The target is a DUF4262 domain-containing protein from Geoalkalibacter subterraneus: MDKRQEDFFRQRENKIKKKIVSDIENVGWSVIGVFGDIEKNEPPFSYSVGFSRMGKPEIIVVGLPLEIAQSIINEIGQRFKKTGVFPVAGDIRDDLANLPCTFIALSEQAVKERLRAATALMDPPVEALQLIWPDRQGKFPWDEGFDESMRAAQPLLGTPPLKH

The starting antibody Fv, numbered sequentially along each chain: VH: EVQLQQSGAELVKPGASVKLSCTASGFDILYDSMHWVKQRPEQGLEWIGRIILLLGETKYDPKFQGKATITADTSSNTAYLQLSSLTSEDTAVYYCARGRYLDYWGQGTTLTVSS VL: DIVLTQSQKFMSTSVGDRVSVTCKASQNVDKYFAWYQQKPGQSPKALIYSASNRDSGVPDRFTGSGSGTDFTLTISNVQSEDLAEYFCQQNYNGLYTFGGGTKLEIK

Predicted starting complex, target first:
């Protein structure tokens, strides 16, 4: 492989990483959007890269349009910078959207499969929370009376909270 | 199947206001963005603005600030465009569309402003 | 305002041909760019999003390319049903503008 080919390949890889690193340095994190595939019943998802450098789990949102998910992730980050408060699994937040949201921890496998840029660029282990958005009545997928038509849009990437 | 069904044609006098509607089926507008676009005969398309209900956010093109008001009602799955102080320049076809990339469009509503 | 310029207002072609519709942005819009088709008497239909991704149900003969300021919609193997006006659109920074349109005639 000649030097010109090595330089070309390295430059293409570096462009992607440079954008993420620039966001982390300028803002504190980057947000990655992954388009869904309607024909394969694969919902879109968005996740952060950089919260782990602040000692916090990354955030993933599944099923919401990428623009909306990015806005929510950025709000979490901005509030953390202002107040020092960051979500933990099981928290209920009613200040991120017009409906309450909650959080579940991702399995190690789900982090590796879904948050690929975070696992490539952040120091292991990379931990993540999935933001869970509710149905129209404010119910989460594990709640009695949850709108079953909404379930496929938001697959759970970790264990739901125990109820009692 | 995703559909956007718009209200019927309107004939109104200058100075009046009008409220156009766009009812969605096949998806829930609470979890998406809804846009309004103006098209005059033999002219291109003009983006008016959009609403994101989940976030409580509206955004308008500066040219439509004070002219257009975008609202929505989750219970009826309907977005609205209100146009005030109508002039002949408001005579156009108005479309609603879904999402950042406007992947579905309504059939359009013809508004005629005439004395 | 980000201005989109479609320099060709009218284009004429034949069934089976390859045609390219161009659009130039007045400033860098990255890949926040889309193409729409509007057939006579119909509302616009989404063709391409994020500069190069075909929308659902759009035939493979429609290809979007470009980034930054120069964008192209290519129609290979033109069909008679491709008679339409084609609009480019940018959505950088959440403000939307459209190109003036290119009317494609089929001989």
């Amino acid at each position: 492989m000649d030097k010109r080919q090595e330089d070309f390949f390295r430059q293409r890889e570096n462009k992607i990483k440079k954008k993420i690193v620039s966001d982390i340095e300028n803002v504190g994190w980057s947000v990655i959007g992954v388009f869904g595939d309607i024909e394969k019943n694969e919902p879109p998802f968005s996740y952060s890269v950089g919260f782990s450098r602040m000692g916090k789990p990354e955030i993933i949102v599944v099923g919401l349009p990428l623009e909306i998910a990015q806005s929510i992730i950025n709000e979490i980050g901005q509030r953390f910078k202002k107040t020092g408060v960051f979500p933990v699994a099981g928290d209920i937040r009613d200040d991120l959207a017009n409906l309450p949201c909650t959080f579940i921890a991702l399995s190690e496998q789900a982090v590796k499969e879904r948050l690929r840029a975070a696992t490539a660029l952040m120091d292991p282990p990379v931990e993540a929370l999935q933001l869970i958005w509710p149905d129209r009545q404010g119910k989460f997928p594990w709640d009695e009376g949850f709108d079953e038509s909404m379930r496929a849009a938001q697959p759970l990437l970790g264990t739901p909270p125990l109820k009692h | 199947e995703v559909q956007l069904q718009q209200s019927g044609a309107e004939l109104v006098k200058p100075g009046a206001s009008v409220k156009l509607s766009c009812t969605a089926s096949g998806f829930d507008i609470l979890y998406d963005s809804m846009h309004w676009v103006k098209q005059r005969p033999e002219q291109g398309l003009e983006w008016i603005g959009r609403i994101i209900l989940l976030l409580g956010e509206t955004k308008y093109d500066p040219k439509f600030q004070g002219k257009a008001t975008i609202t929505a009602d989750t219970s009826s799955n309907t977005a609205y465009l209100q146009l005030s102080s109508l002039t002949s320049e408001d005579t156009a076809v108005y479309y609603c569309a879904r999402g950042r990339y406007l992947d579905y469009w309504g059939q359009g509503t013809t508004l005629t402003v005439s004395s | 305002d980000i201005v989109l310029t479609q320099s060709q207002k009218f284009m004429s072609t034949s069934v089976g041909d390859r045609v390219s519709v161009t659009c130039k942005a007045s400033q860098n819009v990255d890949k926040y760019f889309a193409w729409y088709q509007q057939k006579p008497g119909q509302s616009p239909k989404a063709l391409i999003y994020s500069a190069s991704n075909r929308d659902s149900g759009v035939p493979d003969r429609f290809t979007g390319s470009g980034s930054g300021t120069d964008f192209t919609l290519t129609i290979s193997n033109v069909q008679s049903e491709d008679l339409a006006e084609y609009f480019c659109q940018q959505n950088y920074n959440g403000l939307y503008t459209f190109g003036g349109g290119t009317k494609l005639e089929i001989k």

All structures and binding effects here are model predictions, not experimental findings.

## Round 1: Heavy-chain D28N and G99L

According to the prediction, heavy-chain D28N and G99L together made the binder far worse at holding the target than the starting design, our first reference. D28, in CDR-H1, had formed a salt bridge with the target's R136, while G99, in CDR-H3, had no steady contact. The mutations removed a charge and added bulk, but the variant could not be placed reliably on the target, so neither could be singled out.

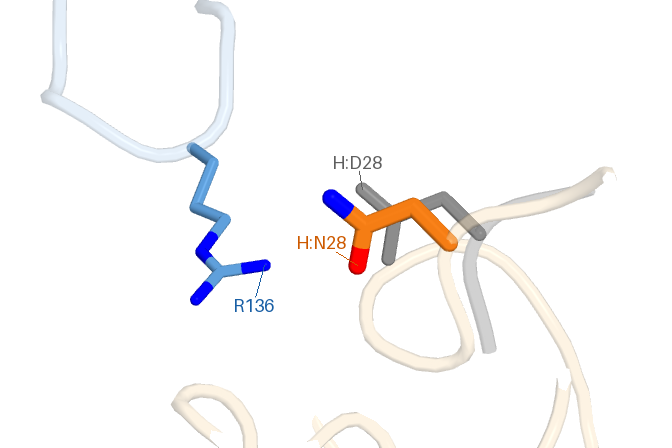
Heavy-chain D28N beside target R136, with the old side chain in gray, the new one in orange and the target in blue. The close-ups each come from a single predicted structure, whose polar contacts are dashed; only those that persist from model to model count as bonds in the text.

## Round 2: Heavy-chain S33I

Heavy-chain S33I seemed, in the model, to hurt binding. This CDR-H1 serine had no steady partner, whereas isoleucine met the target's E67 and I68. Heavy-chain Y101 and light-chain Y96 also gained contacts, but heavy-chain R100 lost its contact with E67. A branched hydrophobic group may have been a poor neighbor for that carboxylate.

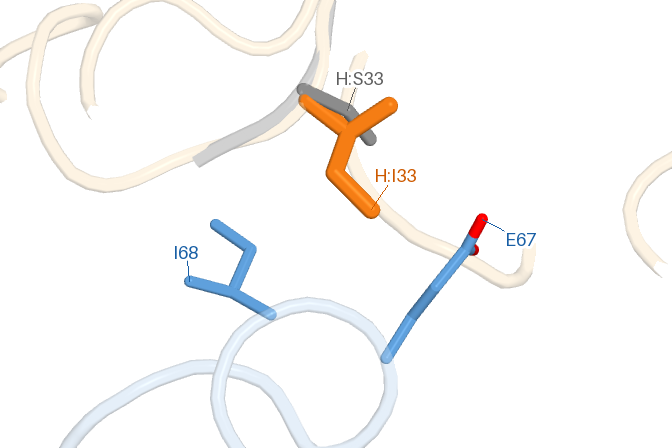
Heavy-chain S33I with target E67 and I68.

## Round 3: Heavy-chain Y31R and I52H

The variant with heavy-chain Y31R and I52H was predicted to be a much worse binder than the reference. Y31, in CDR-H1, had nestled among the target's L64, W133, D135 and M150 and hydrogen-bonded to the backbone from P134 to R136. I52, in CDR-H2, had rested on target I68. No dependable pose emerged, though more polar side chains plausibly suited these largely hydrophobic spots poorly.

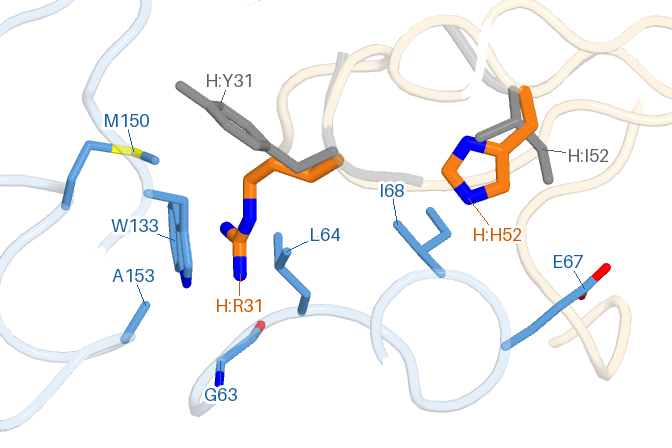
Heavy-chain Y31R and I52H, laid onto the earlier design's pose, with target residues including L64, I68, W133 and M150.

## Round 4: Heavy-chain D32W

Judged against the reference, the modelled hold of the heavy-chain D32W variant was far looser. The CDR-H1 aspartate had only grazed the target's P65 and I68. Tryptophan made fuller contact with P65, but light-chain S50 came away from target F35. The large ring may have shifted how the whole Fv sat.

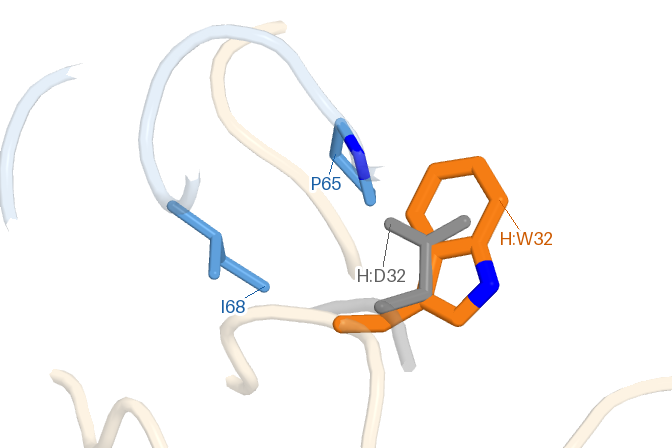
Heavy-chain D32W with target P65 and I68.

## Round 5: Light-chain K31F

The binder with light-chain K31F was expected to bind more avidly than the reference, and it became the new reference. The CDR-L1 lysine had no steady contact, and its charge was probably unwelcome near the target's R12 and K15. Phenylalanine lay against both, as a flat aromatic ring can with long, positively charged side chains.

Light-chain S50 also gained hydrogen bonding to R12, and heavy-chain Y101 reached target F35, while heavy-chain L30 let go of target R136.

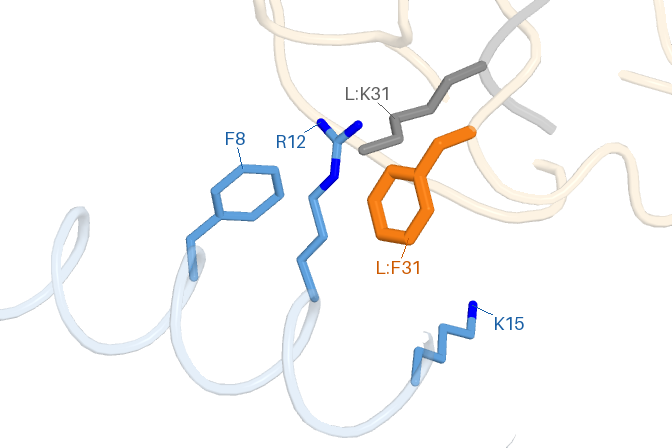
Light-chain K31F with target F8, R12 and K15.

## Round 6: Light-chain S50D

The prediction had light-chain S50D making the binder much worse at holding the target. S50, in CDR-L2, had hydrogen-bonded to the target's R12 and leaned on F35. Aspartate might look like a natural partner for arginine, yet it formed no salt bridge and only brushed F35. Light-chain F31 also lost target R12 and K15, and light-chain S52 lost target F8. The site apparently favored a small, neutral residue.

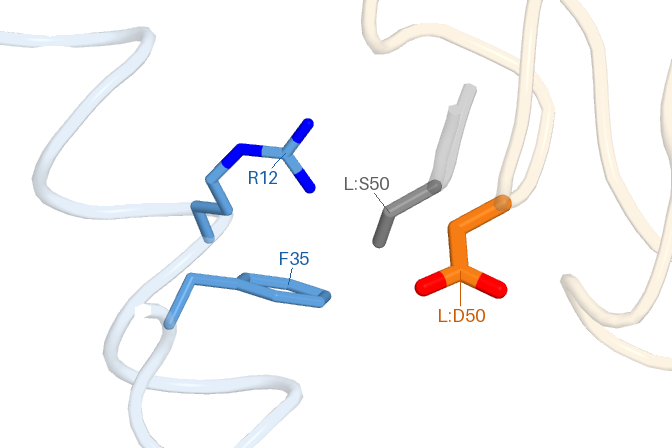
Light-chain S50D with target R12 and F35.

## Round 7: Heavy-chain D28L

Heavy-chain D28L looked binding-neutral in the model, so the reference stayed. Leucine traded the salt bridge with target R136 for nonpolar contact with the same residue. Heavy-chain T74 lost its hydrogen bond to R136, and light-chain F31 slipped off target K15. The salt bridge seemed dispensable, which suggests that its loss alone did not explain round 1.

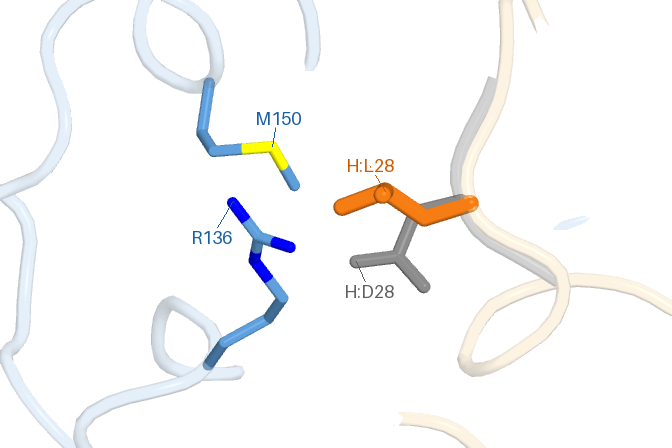
Heavy-chain D28L with target R136 and M150.

## Round 8: Heavy-chain L55I and light-chain F31L

With heavy-chain L55I and light-chain F31L, the variant was computed to be a worse binder than the reference. L55, in CDR-H2, had spanned the target's I68 and I72, but isoleucine kept only I72. Leucine at light-chain 31 lost the ring's contacts with target R12 and K15, and light-chain S50 lost R12 and F35. Shape probably mattered as well as hydrophobicity, though either mutation could have been responsible.

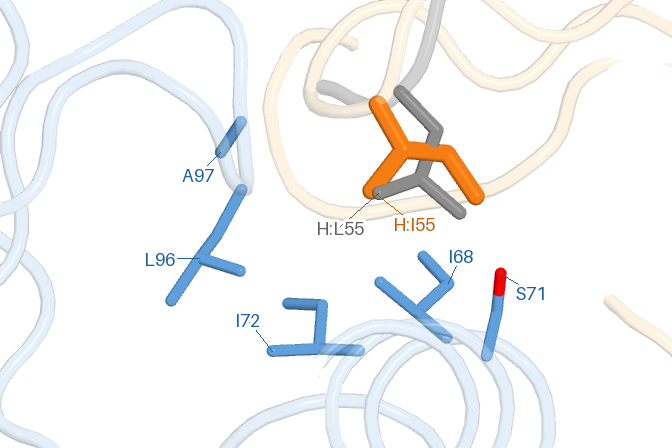
Heavy-chain L55I with target residues including I68, I72 and A97.

## Round 9: Heavy-chain L53F and L54I

Heavy-chain L53F and L54I left the predicted hold far looser than the reference's. Both CDR-H2 positions kept their backbone hydrogen bonds to the target's N98, but isoleucine lost the contacts L54 had made with target L64 and A97. Light-chain S50 also lost some of its grip. Branching close to the backbone may have spoiled the fit, although the bulkier phenylalanine could also have contributed.

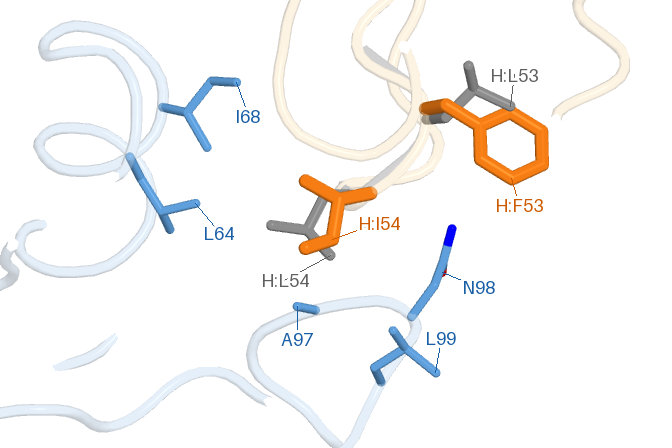
Heavy-chain L53F and L54I with target residues including L64, A97 and N98.

## Round 10: Heavy-chain M34I and R100M

The binder carrying heavy-chain M34I and R100M was expected to bind more avidly than the reference, and both mutations were carried forward. Position 34, in CDR-H1, had no steady target contact before or after. In CDR-H3, methionine lay against the target's E67 as arginine had, and elsewhere heavy-chain L54 gained target L99.

The arginine had formed no salt bridge with E67, so its charge may have been expendable. Still, the contacts explained little of the gain, and neither mutation was tested alone.

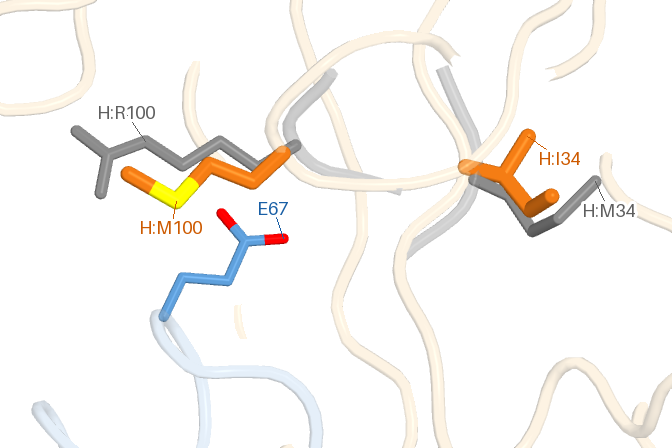
Heavy-chain R100M and M34I with target E67.

## Round 11: Heavy-chain D28L and light-chain S52A

By the prediction, heavy-chain D28L with light-chain S52A made the binder no better or worse at holding the target, and neither was kept. Leucine again gave up the salt bridge, this time touching the target's M150 as well as R136. In CDR-L2, alanine kept serine's contact with target F8 but could not hydrogen-bond to R12. Light-chain F31 also reached F8, so new nonpolar contacts may have offset the polar losses.

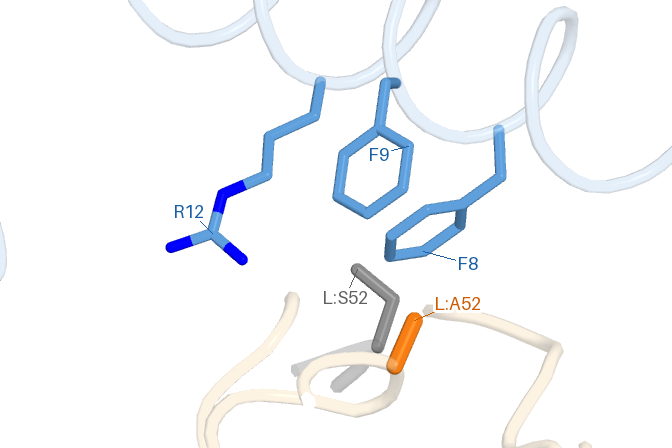
Light-chain S52A with target F8, F9 and R12.

## Round 12: Heavy-chain L55N and G99Y

Heavy-chain L55N plus G99Y appeared to hurt predicted binding. Asparagine exchanged leucine's contacts with the target's I68, I72 and A97 for a hydrogen bond to S71. G99 had only skimmed target E67, while tyrosine met P65.

Heavy-chain R50 gained a salt bridge with E67, but heavy-chain L53 lost its hydrogen bond to target N98, and L54 lost target L99. The new polar contacts apparently could not make up for a loosened CDR-H2, though the two mutations' effects could not be separated.

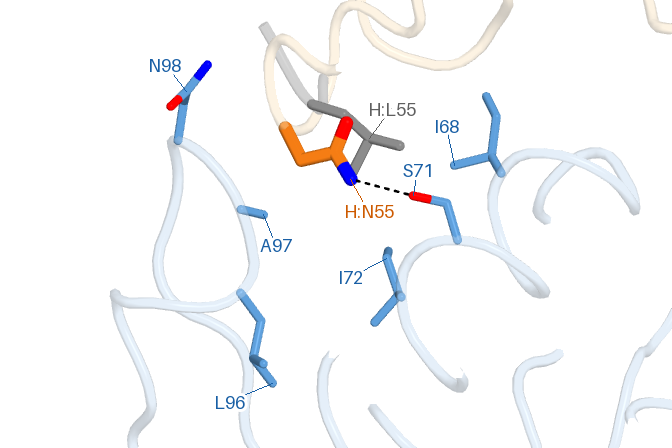
Heavy-chain L55N with target residues including I68, S71, I72 and A97.

## Round 13: Light-chain S52F

The light-chain S52F variant was modelled as about as good a binder as the reference, which stayed in place. Serine had touched the target's F8 and hydrogen-bonded to R12, whereas phenylalanine simply lay against R12. Light-chain S50 lost its hydrogen bonding to R12, and light-chain F31 lost target K15. The new ring contact may have roughly balanced those losses.

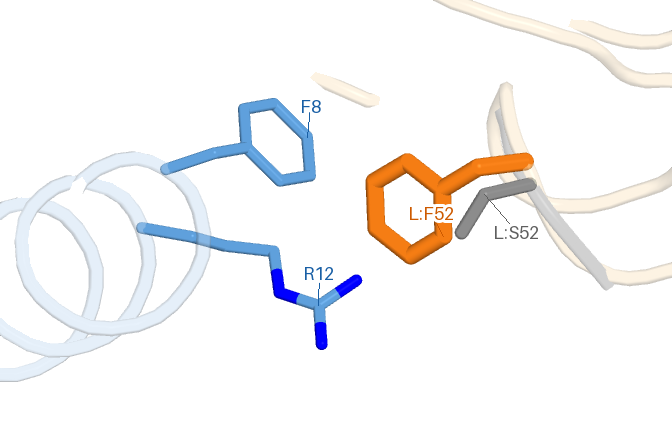
Light-chain S52F with target F8 and R12.

## Round 14: Heavy-chain Y31N and light-chain N53Y

Against the reference, heavy-chain Y31N with light-chain N53Y had a looser predicted hold. Heavy-chain Y31 had sat against the target's W133 and M150 and hydrogen-bonded to the backbone of P134 and R136. The shorter asparagine made only glancing contacts.

In CDR-L2, tyrosine engaged target F9, R12 and F35, where asparagine had just grazed F35. Heavy-chain S33, however, lost its hydrogen bond to target E67. Removing the heavy-chain ring was the likelier cause, but the pairing left that unproven.

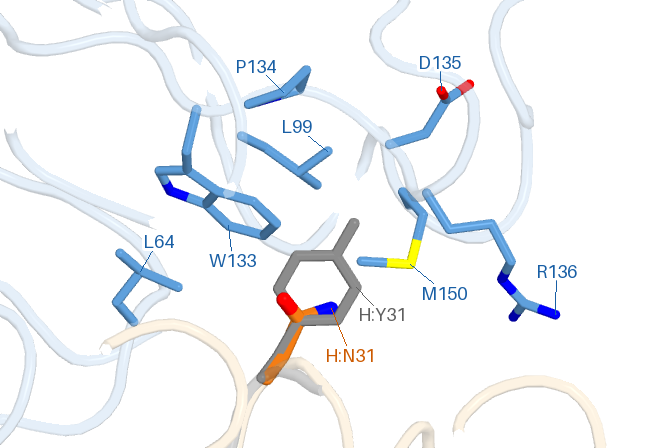
Heavy-chain Y31N with target residues including W133, P134, R136 and M150.

## What the target wants

The best design came from round 10 and carried light-chain K31F with heavy-chain M34I and R100M. It was predicted to bind far better than the start, with a confidently modelled interface.

Its sequence: VH: EVQLQQSGAELVKPGASVKLSCTASGFDILYDSIHWVKQRPEQGLEWIGRIILLLGETKYDPKFQGKATITADTSSNTAYLQLSSLTSEDTAVYYCARGMYLDYWGQGTTLTVSS VL: DIVLTQSQKFMSTSVGDRVSVTCKASQNVDFYFAWYQQKPGQSPKALIYSASNRDSGVPDRFTGSGSGTDFTLTISNVQSEDLAEYFCQQNYNGLYTFGGGTKLEIK

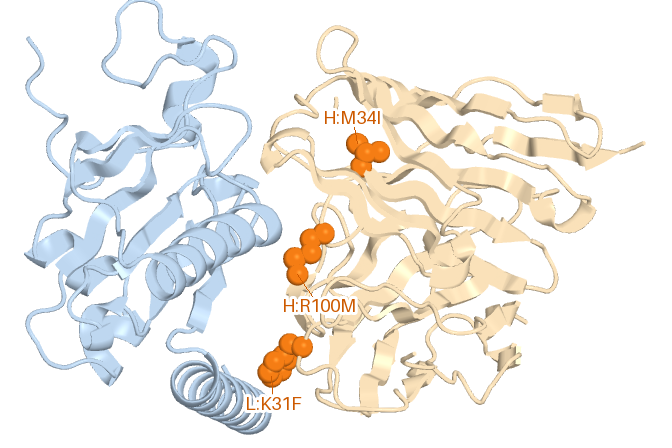
The final complex, with the target in pale blue, the binder in pale orange and side chains that differ from the start as orange spheres.

On the heavy chain, the predictions favored tyrosine at 31 for the target's W133, M150 and nearby backbone. They also favored a hydrophobic CDR-H2, with I52, L54 and L55 covering the target's L64, I68, I72, A97 and L99, and the loop's backbone bonded to N98. Beside target E67, they preferred serine at heavy-chain 33 and methionine at 100, the latter tested only alongside isoleucine at 34.

On the light chain, they favored an aromatic ring at 31 against target R12 and K15, and a small, neutral serine at 50 by R12 and F35. Light-chain 52 and heavy-chain 28 were more forgiving.

The predictions argued against bulk at heavy-chain 32 and 33 and an acid at light-chain 50. Less certainly, since these came in pairs, they disfavored enlarging heavy-chain G99, replacing heavy-chain Y31 or altering the hydrophobic CDR-H2 residues. Matching the shape of the target's surface appeared to matter more than pairing its charges.